# Swapping residues in a minibinder for an Amycolatopsis SnoaL-like protein

The target is a SnoaL-like domain-containing protein from Amycolatopsis.

Target sequence: MRHTDVARAEIAELLGDLFAGFESRDWARMADLVAEKVHLDHTSLGAPAPEDLTGEEIVARWRRGLHARKKNFHLLSLPRIRVSGDRAEVAVNCYACNVLDDGLGGGVWECWGRHDISWQHTGNGWQVTAFVFTVAYTRGDERVHTHTLD

Starting minibinder: GDEEAAERERRLRNLRAGAAAQGLDQDPEVKKILELAIKALRVAFANPKKREKAEEYLKRFEDAVSNGSKDEFKDAFEDFKKAFPMDGSI

Modelled complex:
């Protein structure tokens, strides 16, 4: 088995862990999956700018938005994974659905788009270094997407 | 309600048109951040908790455009970025 084939298989598993962690709220695991510094680009979703965040900061952002009174689901396409040395690029289509607890007004928000996720191997495993999402289209109540508890 | 939302949309369209009338969008940086600001304001207005603050920034952007000031617009956008980070994911 080629070195790149092994890396490709590892990254595919870690990609699955990343999105399972969003759904299970496993923030400790999420912190392990992200690098010390991460480039985040959610401008297509309405963030005002790309940001360069610490791993702690990006997990905190995810935790605020994916709070306990929301349900979320992600469905990913087969990923395209390109490995070059200790770096890799993943492109994957994504369907996402967010549902807000009825006690907080309820509602559904849906999003179709593409993740472009960059990875680097540091000797401790592959970690995310960039997280870019490009919206194709959305449906539903944007209030659900933007909802936070505080 | 619906009339307030329609008025906000008119103001966002007018912001783009006003920037063009002032030649502000000839600066590639201003053109880029104008489109980012408009999209981000739409998302912010969807959240009831953020509407009042988003209104303050829309007014600041409108004032900068009315003054024909690239520097005021860029300064407003720098503050806006810090005030409206996107929480969560999809």
């Amino acid at each position: 088995m080629r070195h790149t084939d092994v890396a490709r298989a590892e990254i595919a598993e870690l990609l699955g862990d990343l999105f399972a962690g969003f759904e299970s709220r496993d923030w400790a695991r999420m912190a392990d999956l992200v690098a010390e510094k991460v480039h985040l680009d959610h401008t297509s979703l309405g963030a005002p700018a790309p940001e360069d965040l610490t791993g702690e900061e990006i997990v905190a952002r995810w935790r605020r938005g994916l709070h306990a009174r929301k349900k979320n689901f992600h469905l990913l396409s087969l990923p395209r994974i390109r490995v070059s040395g200790d770096r890799a690029e993943v492109a994957v289509n994504c369907y996402a659905c967010n549902v807000l607890d009825d006690g907080l007004g309820g509602g559904v928000w849906e999003c179709w788009g593409r993740h472009d996720i960059s990875w680097q191997h540091t000797g401790n495993g592959w970690q995310v270094t960039a997280f870019v999402f490009t919206v194709a289209y959305t449906r539903g109540d944007e209030r659900v997407h933007t909802h936070t508890l505080d | 309600g619906d009339e307030e939302a329609a008025e906000r949309e008119r103001r966002l369209r007018n912001l783009r048109a006003g920037a063009a009338a002032q030649g502000l969008d000839q600066d590639p940086e201003v053109k880029k951040i104008l489109e980012l600001a408009i999209k981000a304001l739409r998302v912010a207005f969807a959240n009831p908790k953020k509407r009042e603050k988003a209104e303050e920034y829309l007014k600041r952007f409108e004032d900068a455009v009315s003054n024909g000031s690239k520097d005021e617009f860029k300064d407003a956008f720098e503050d806006f970025k810090k005030a409206f980070p996107m929480d969560g994911s999809i």

All structures and binding outcomes here are computed predictions, not measurements.

## Round 1: What do alanine 46 to leucine and lysine 49 to histidine do?

The binder's Ala46 rests against the target's Glu142, and its Lys49 hydrogen-bonds to the backbone of target Thr148.

Result: The pair is predicted to be beneficial, and both swaps carry forward. Leu46 adds target Arg143 and Thr146 to its contacts, while His49 lies against target Asp150. The larger leucine plausibly covers more surface, though either swap could be responsible.

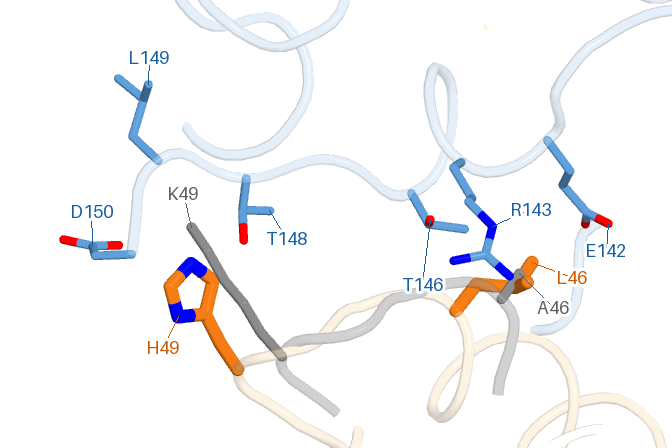
Lysine 49 to histidine and alanine 46 to leucine near target Glu142, Arg143, Thr146 and Asp150, with old side chains gray, new ones orange and target residues blue. The close-ups each come from a single predicted structure, whose polar contacts are dashed; only those that persist from model to model count as bonds in the text.

## Round 2: What about phenylalanine 77 to leucine with serine 89 to aspartate?

The binder's Phe77 sits on target Pro48. Its Ser89 grazes several target residues, including Phe22, Trp62 and Leu66.

Result: This scores far below the best design so far. The binder cannot be placed reliably, so its contacts offer no explanation. One guess is that a charge is costly among those hydrophobic neighbors.

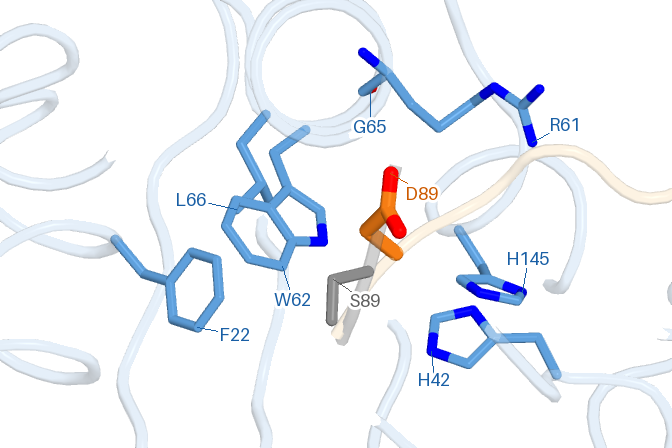
Serine 89 to aspartate, with target Phe22, Trp62 and Leu66.

## Round 3: How do lysine 81 to alanine and methionine 86 to phenylalanine fare?

The binder's Lys81 touches target Pro48 and Ala49. Its Met86, in the C-terminal loop, meets target His42, Leu45, Gly46 and Ala47.

Result: A predicted gain, and both swaps are kept. Ala81 retains Pro48, Phe86 trades Gly46 for target His145, and binder Ser89 gains a hydrogen bond to target Lys70. An aromatic ring may fit well between the two histidines and steady the loop.

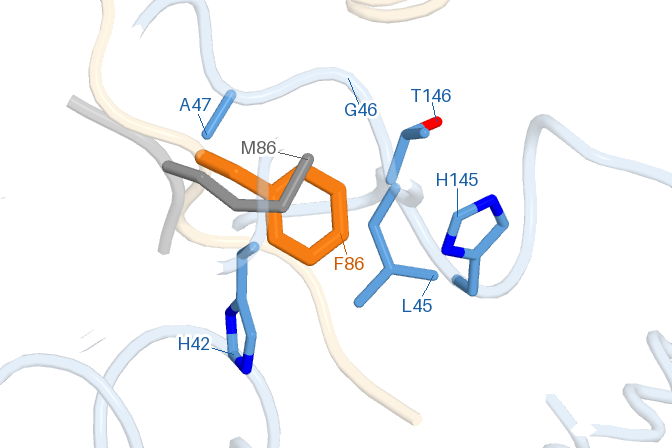
Methionine 86 to phenylalanine, with target His42, Leu45 and His145.

## Round 4: What follows from arginine 51 to glutamine and alanine 81 to methionine?

The binder's Arg51 lies near a like charge, target Arg143, while its Ala81 touches target Pro48.

Result: The design is expected to be a much weaker binder. Gln51 has no consistent partner, Met81 still meets Pro48, and binder His49 loses its hold on target residues 148 to 150. That loss may outweigh any relief from repulsion.

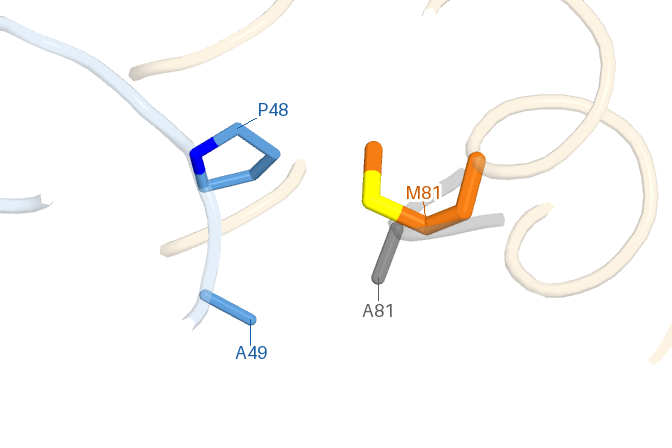
Alanine 81 to methionine, with target Pro48 and Ala49.

## Round 5: What about histidine 49 to lysine with phenylalanine 86 to methionine?

The binder's His49 now hydrogen-bonds to the backbone of target Thr148 and touches Leu149 and Asp150. Its Phe86 contacts target His42, Leu45, Ala47 and His145.

Result: Restoring these starting residues is predicted to be deleterious. Lys49 bonds to the Asp150 backbone instead, Met86 loses His42, and binder Asn47 drops its hydrogen bonds to target Thr146 and Thr148. Flexible chains may hold these sites less well than rings.

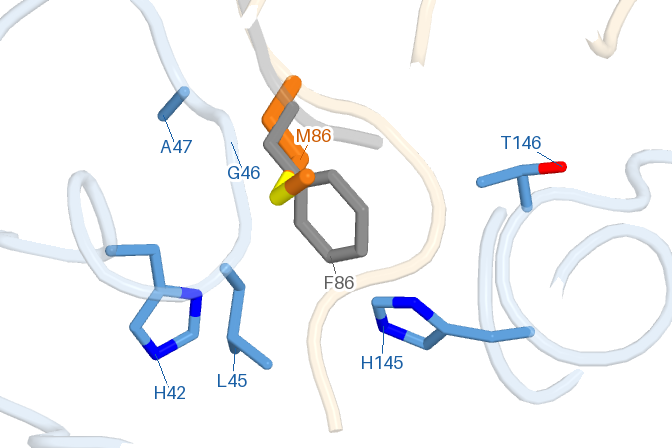
Phenylalanine 86 to methionine, with target His42, Leu45 and His145.

## Round 6: What do phenylalanine 86 to isoleucine and glycine 88 to threonine do?

The binder's Phe86 spans target His42 and His145, and its Gly88 only brushes target Gly65, His145 and Thr146.

Result: The variant is inferior by the score. Ile86 reaches neither histidine, although Thr88 picks up His42. Backbone hydrogen bonds from the loop to Gly65 and His145 disappear, suggesting that these branched residues shift it.

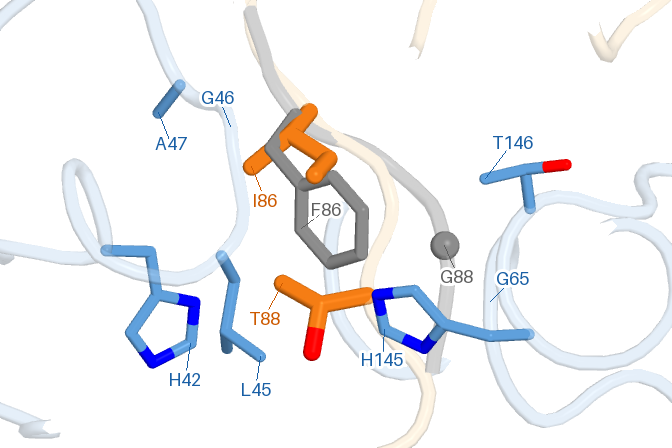
Phenylalanine 86 to isoleucine and glycine 88 to threonine, with target His42, Gly65 and His145.

## Round 7: How do phenylalanine 77 to valine and phenylalanine 84 to tyrosine fare?

The binder's Phe77 leans on target Pro48, which its Phe84 hardly reaches.

Result: The pair is predicted to be neutral and is not kept. Val77 nearly loses Pro48 while Tyr84 settles against it, so one contact may compensate for the other.

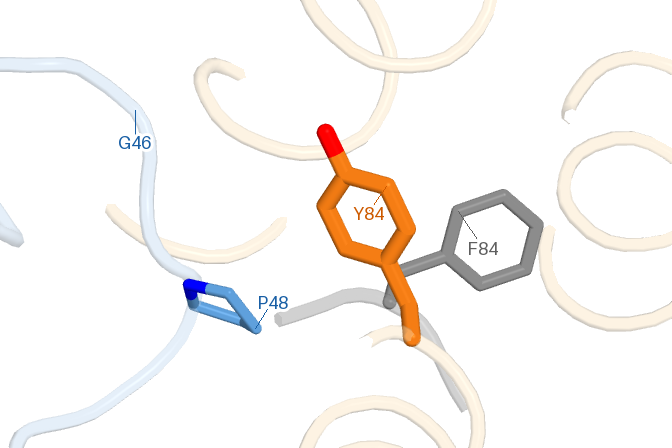
Phenylalanine 84 to tyrosine, with target Gly46 and Pro48.

## Round 8: What about leucine 46 to methionine with phenylalanine 77 to methionine?

The binder's Leu46 covers target Glu142, Arg143 and Thr146, and its Phe77 covers target Pro48.

Result: The score is about level, so the best design so far stands. Met46 keeps Arg143 and Thr146, and Met77 keeps Pro48. Methionine seems an adequate hydrophobic substitute at both sites.

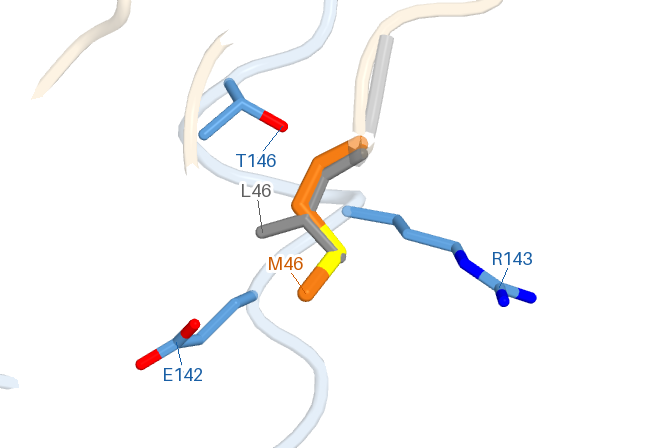
Leucine 46 to methionine, with target Glu142, Arg143 and Thr146.

## Round 9: What follows from histidine 49 to lysine and isoleucine 90 to valine?

The binder's His49 lines target residues 148 to 150. Its Ile90 nestles against target Leu45, Ala96 and Phe133, with backbone hydrogen bonds to His74 and Asn98.

Result: A large predicted loss. Lys49 shifts to Asp150, and binder Asn47 again loses its bonds. Val90 gains target His115 but gives up Ala96 and Asn98. Two separate anchors may be loosening together.

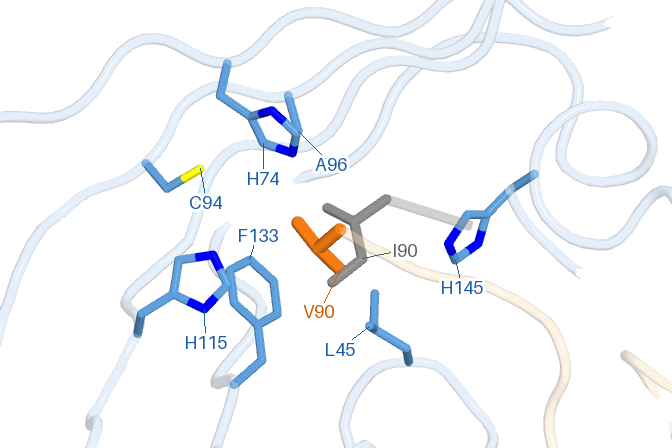
Isoleucine 90 to valine, with target Leu45, Ala96, His115 and Phe133.

## Round 10: What do proline 85 to alanine and phenylalanine 86 to valine do?

The binder's Pro85 presses against target Arg61, and its Phe86 sits among target His42, Leu45, Ala47 and His145.

Result: This scores far below the best design so far. Ala85 only skims Arg61, and Val86 falls short of His145. Smaller side chains and the loss of proline's rigidity probably leave the loop less well seated.

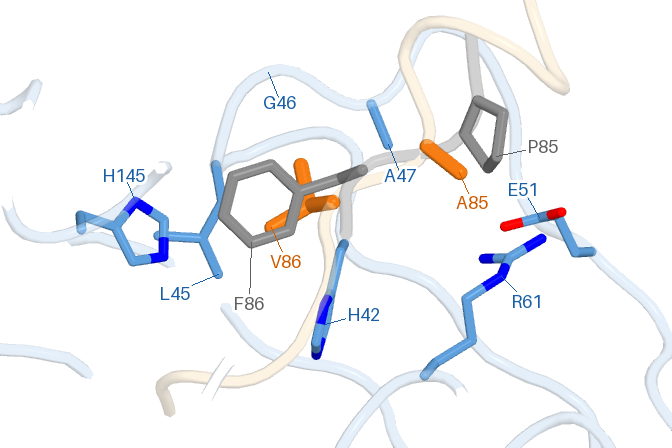
Phenylalanine 86 to valine and proline 85 to alanine, with target His42, Arg61 and His145.

## Round 11: How do leucine 46 to phenylalanine and alanine 81 to glycine fare?

The binder's Leu46 touches target Glu142, Arg143 and Thr146, and its Ala81 touches target Pro48.

Result: These swaps are predicted to be deleterious. Phe46 finds no new partners, Gly81 almost loses Pro48, and binder His49 lets go of target Thr148 and Leu149. Glycine may also destabilize its helix.

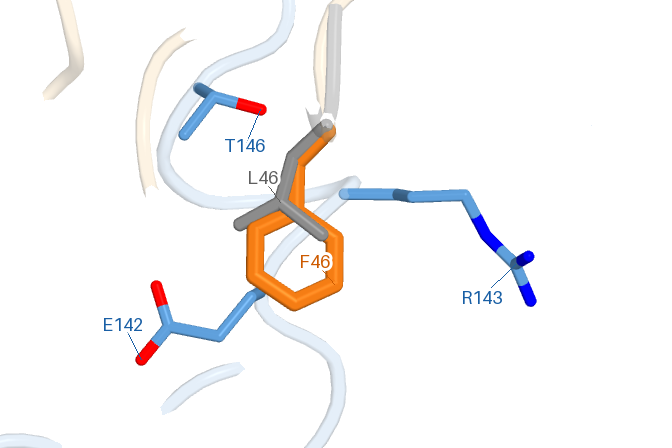
Leucine 46 to phenylalanine, with target Glu142, Arg143 and Thr146.

## Round 12: What about asparagine 47 to glutamine with serine 89 to histidine?

The binder's Asn47 hydrogen-bonds to target Thr148 and the Thr146 backbone. Its Ser89 bonds to target Lys70, Asn98 and His145.

Result: A weaker binder is expected. Gln47 keeps Thr146 but misses Thr148. His89 contacts target Phe22, His42, Trp62, Leu66 and Phe131, yet makes none of serine's hydrogen bonds. The extra packing may not repay the lost polar network.

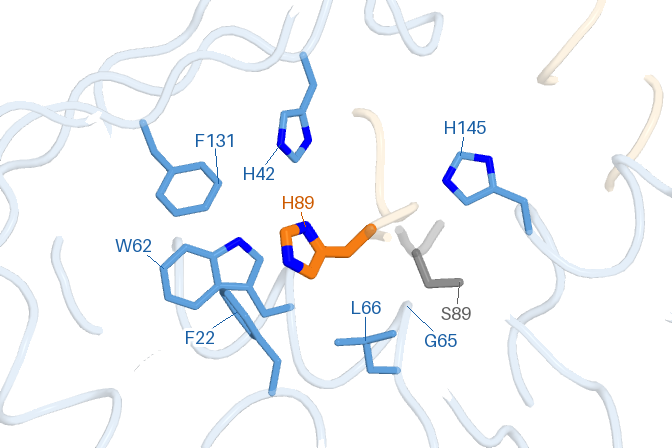
Serine 89 to histidine, with target Phe22, His42, Trp62 and Phe131.

## Round 13: What follows from histidine 49 to lysine and proline 85 to alanine?

The binder's His49 bonds to the backbone of target Thr148, and its Pro85 rests on target Arg61.

Result: The pair is far inferior by the score. Lys49 moves to Asp150, and Ala85 scarcely meets Arg61. As in rounds 5 and 9, binder Asn47 loses its hydrogen bonds, hinting that His49 helps position it.

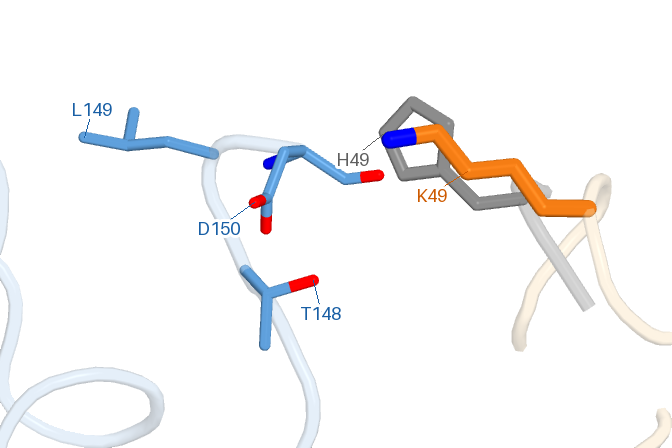
Histidine 49 to lysine, with target Thr148, Leu149 and Asp150.

## Round 14: What do proline 85 to histidine and phenylalanine 86 to glutamate do?

The binder's Pro85 contacts target Arg61, while its Phe86 lies against target His42, Leu45, Ala47 and His145.

Result: A predicted loss. His85 hydrogen-bonds to target Glu51 and Arg61, and Glu86 to both target histidines. These new bonds may not offset the cost of stripping water from a charge and giving up proline's stiffness.

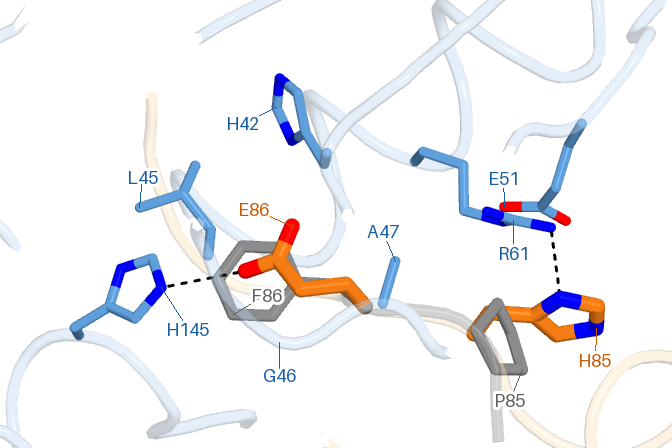
Phenylalanine 86 to glutamate and proline 85 to histidine, with target His42, Glu51, Arg61 and His145.

## Round 15: How do phenylalanine 77 to tyrosine and phenylalanine 84 to leucine fare?

The binder's Phe77 sits on target Pro48, with its Phe84 at the edge of contact.

Result: This scores above the best design so far, and both swaps carry forward. Tyr77 keeps the packing and adds a hydrogen bond to the Pro48 backbone, while Leu84 stays marginal. The new hydroxyl is a plausible cause, although it is not tested alone.

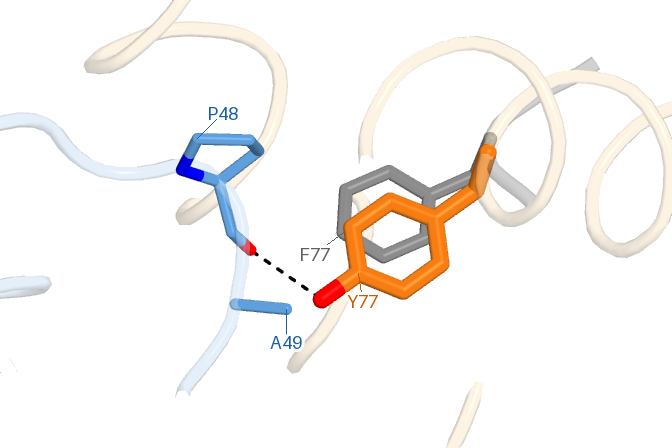
Phenylalanine 77 to tyrosine, with target Pro48 and Ala49.

## Round 16: What about valine 43 to glutamine with tyrosine 77 to tryptophan?

The binder's Val43 touches target Gly46, and its Tyr77 both covers and bonds to target Pro48.

Result: The combination is predicted to be deleterious. Gln43 leaves Gly46 for target Thr146 and a hydrogen bond to Glu142. Trp77 keeps the backbone bond but packs against target Ala49 instead. Less cover over Gly46 and Pro48 may be the cost.

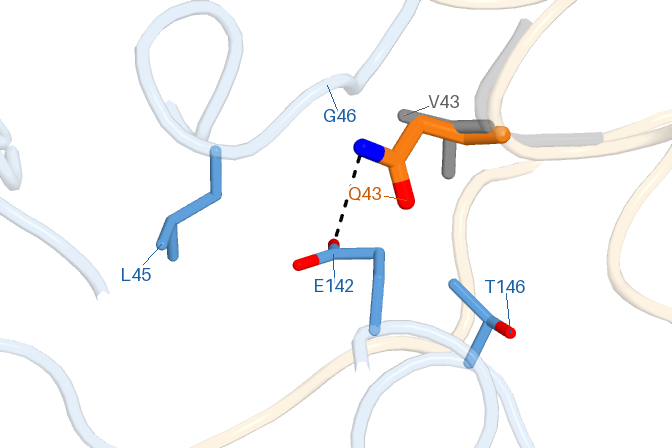
Valine 43 to glutamine, with target Gly46, Glu142 and Thr146.

## Round 17: What follows from alanine 40 to valine and histidine 49 to tyrosine?

The binder's Ala40 meets target Pro48, and its His49 runs along target residues 148 to 150.

Result: The design is expected to be a much weaker binder. Val40 still touches Pro48, while Tyr49 bonds to the backbone of Leu149 instead of Thr148. Contacts with target Thr43 and Arg61 vanish, so the added bulk may nudge the whole binder.

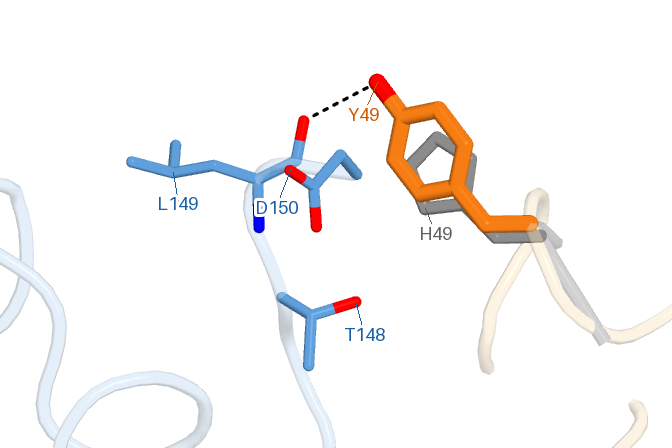
Histidine 49 to tyrosine, with target Thr148, Leu149 and Asp150.

## Round 18: What do asparagine 47 to glutamine and isoleucine 90 to alanine do?

The binder's Asn47 bonds to target Thr146 and Thr148. Its Ile90 now contacts target Leu45, Trp109 and Phe133 and bonds to His74 and Asn98.

Result: The variant is inferior by the score. Gln47 again misses Thr148, and Ala90 keeps only Phe133. A methyl group is probably too small for this hydrophobic pocket.

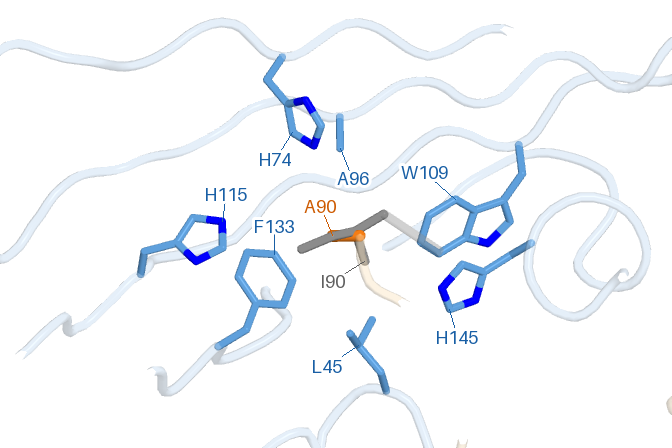
Isoleucine 90 to alanine, with target Leu45, Trp109 and Phe133.

## Round 19: How do leucine 46 to alanine and phenylalanine 80 to tyrosine fare?

The binder's Leu46 spans target Glu142, Arg143 and Thr146, and its Phe80 lies against target Pro48.

Result: A large predicted loss. Ala46 retains only Glu142, Tyr80 stays on Pro48 without gaining a hydrogen bond, and the binder's loop slips from target Gly65. Lost coverage at 46 would fit round 1, but an unpartnered hydroxyl could also contribute.

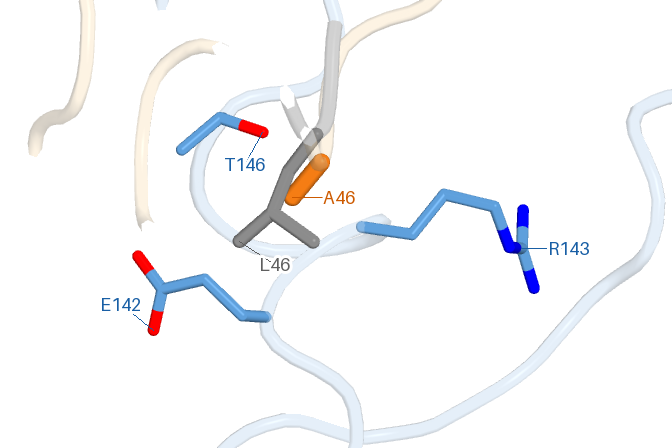
Leucine 46 to alanine, with target Glu142, Arg143 and Thr146.

## The best design overall

The round 15 design carries Leu46, His49, Tyr77, Ala81, Leu84 and Phe86. It scores far above the start, with a confidently predicted interface.

Its sequence: GDEEAAERERRLRNLRAGAAAQGLDQDPEVKKILELAIKALRVAFLNPHKREKAEEYLKRFEDAVSNGSKDEFKDAYEDFAKALPFDGSI

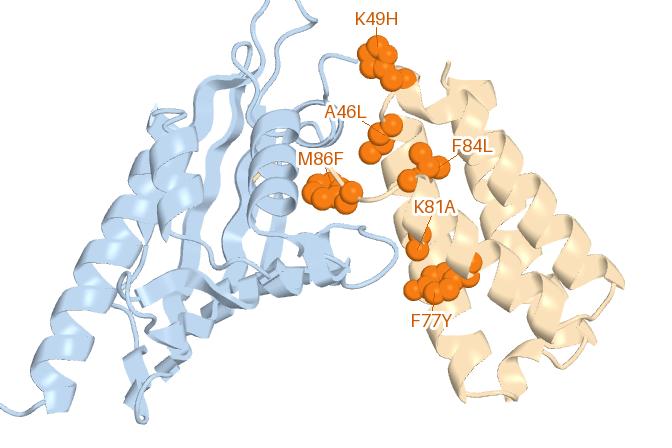
The whole final complex, with the target pale blue, the binder pale orange and side chains that differ from the start as orange spheres.

## What this target wants from a binder

Every swap comes paired with another, so preferences at single positions are inferences.

Along target residues 142 to 150, the predictions favor a medium hydrophobic side chain at binder position 46, with Asn47 and His49 supplying hydrogen bonds. Around target Pro48, they favor alanine at binder positions 40 and 81, Phe80, and a Tyr77 that both packs and bonds.

In the binder's C-terminal loop, they favor rigid Pro85 against target Arg61 and aromatic Phe86 between target His42 and His145. Small, polar Ser89 makes a network of hydrogen bonds, and Ile90 fills the pocket at target Leu45, Trp109 and Phe133. Binder Asp87 adds a salt bridge to target Arg64, though it is never varied.

The predictions argue against shrinking binder residues 46, 85, 86 or 90, replacing His49 with lysine or tyrosine, lengthening Asn47, and placing acids at 86 or 89. New hydrogen bonds seem most useful when the existing packing survives.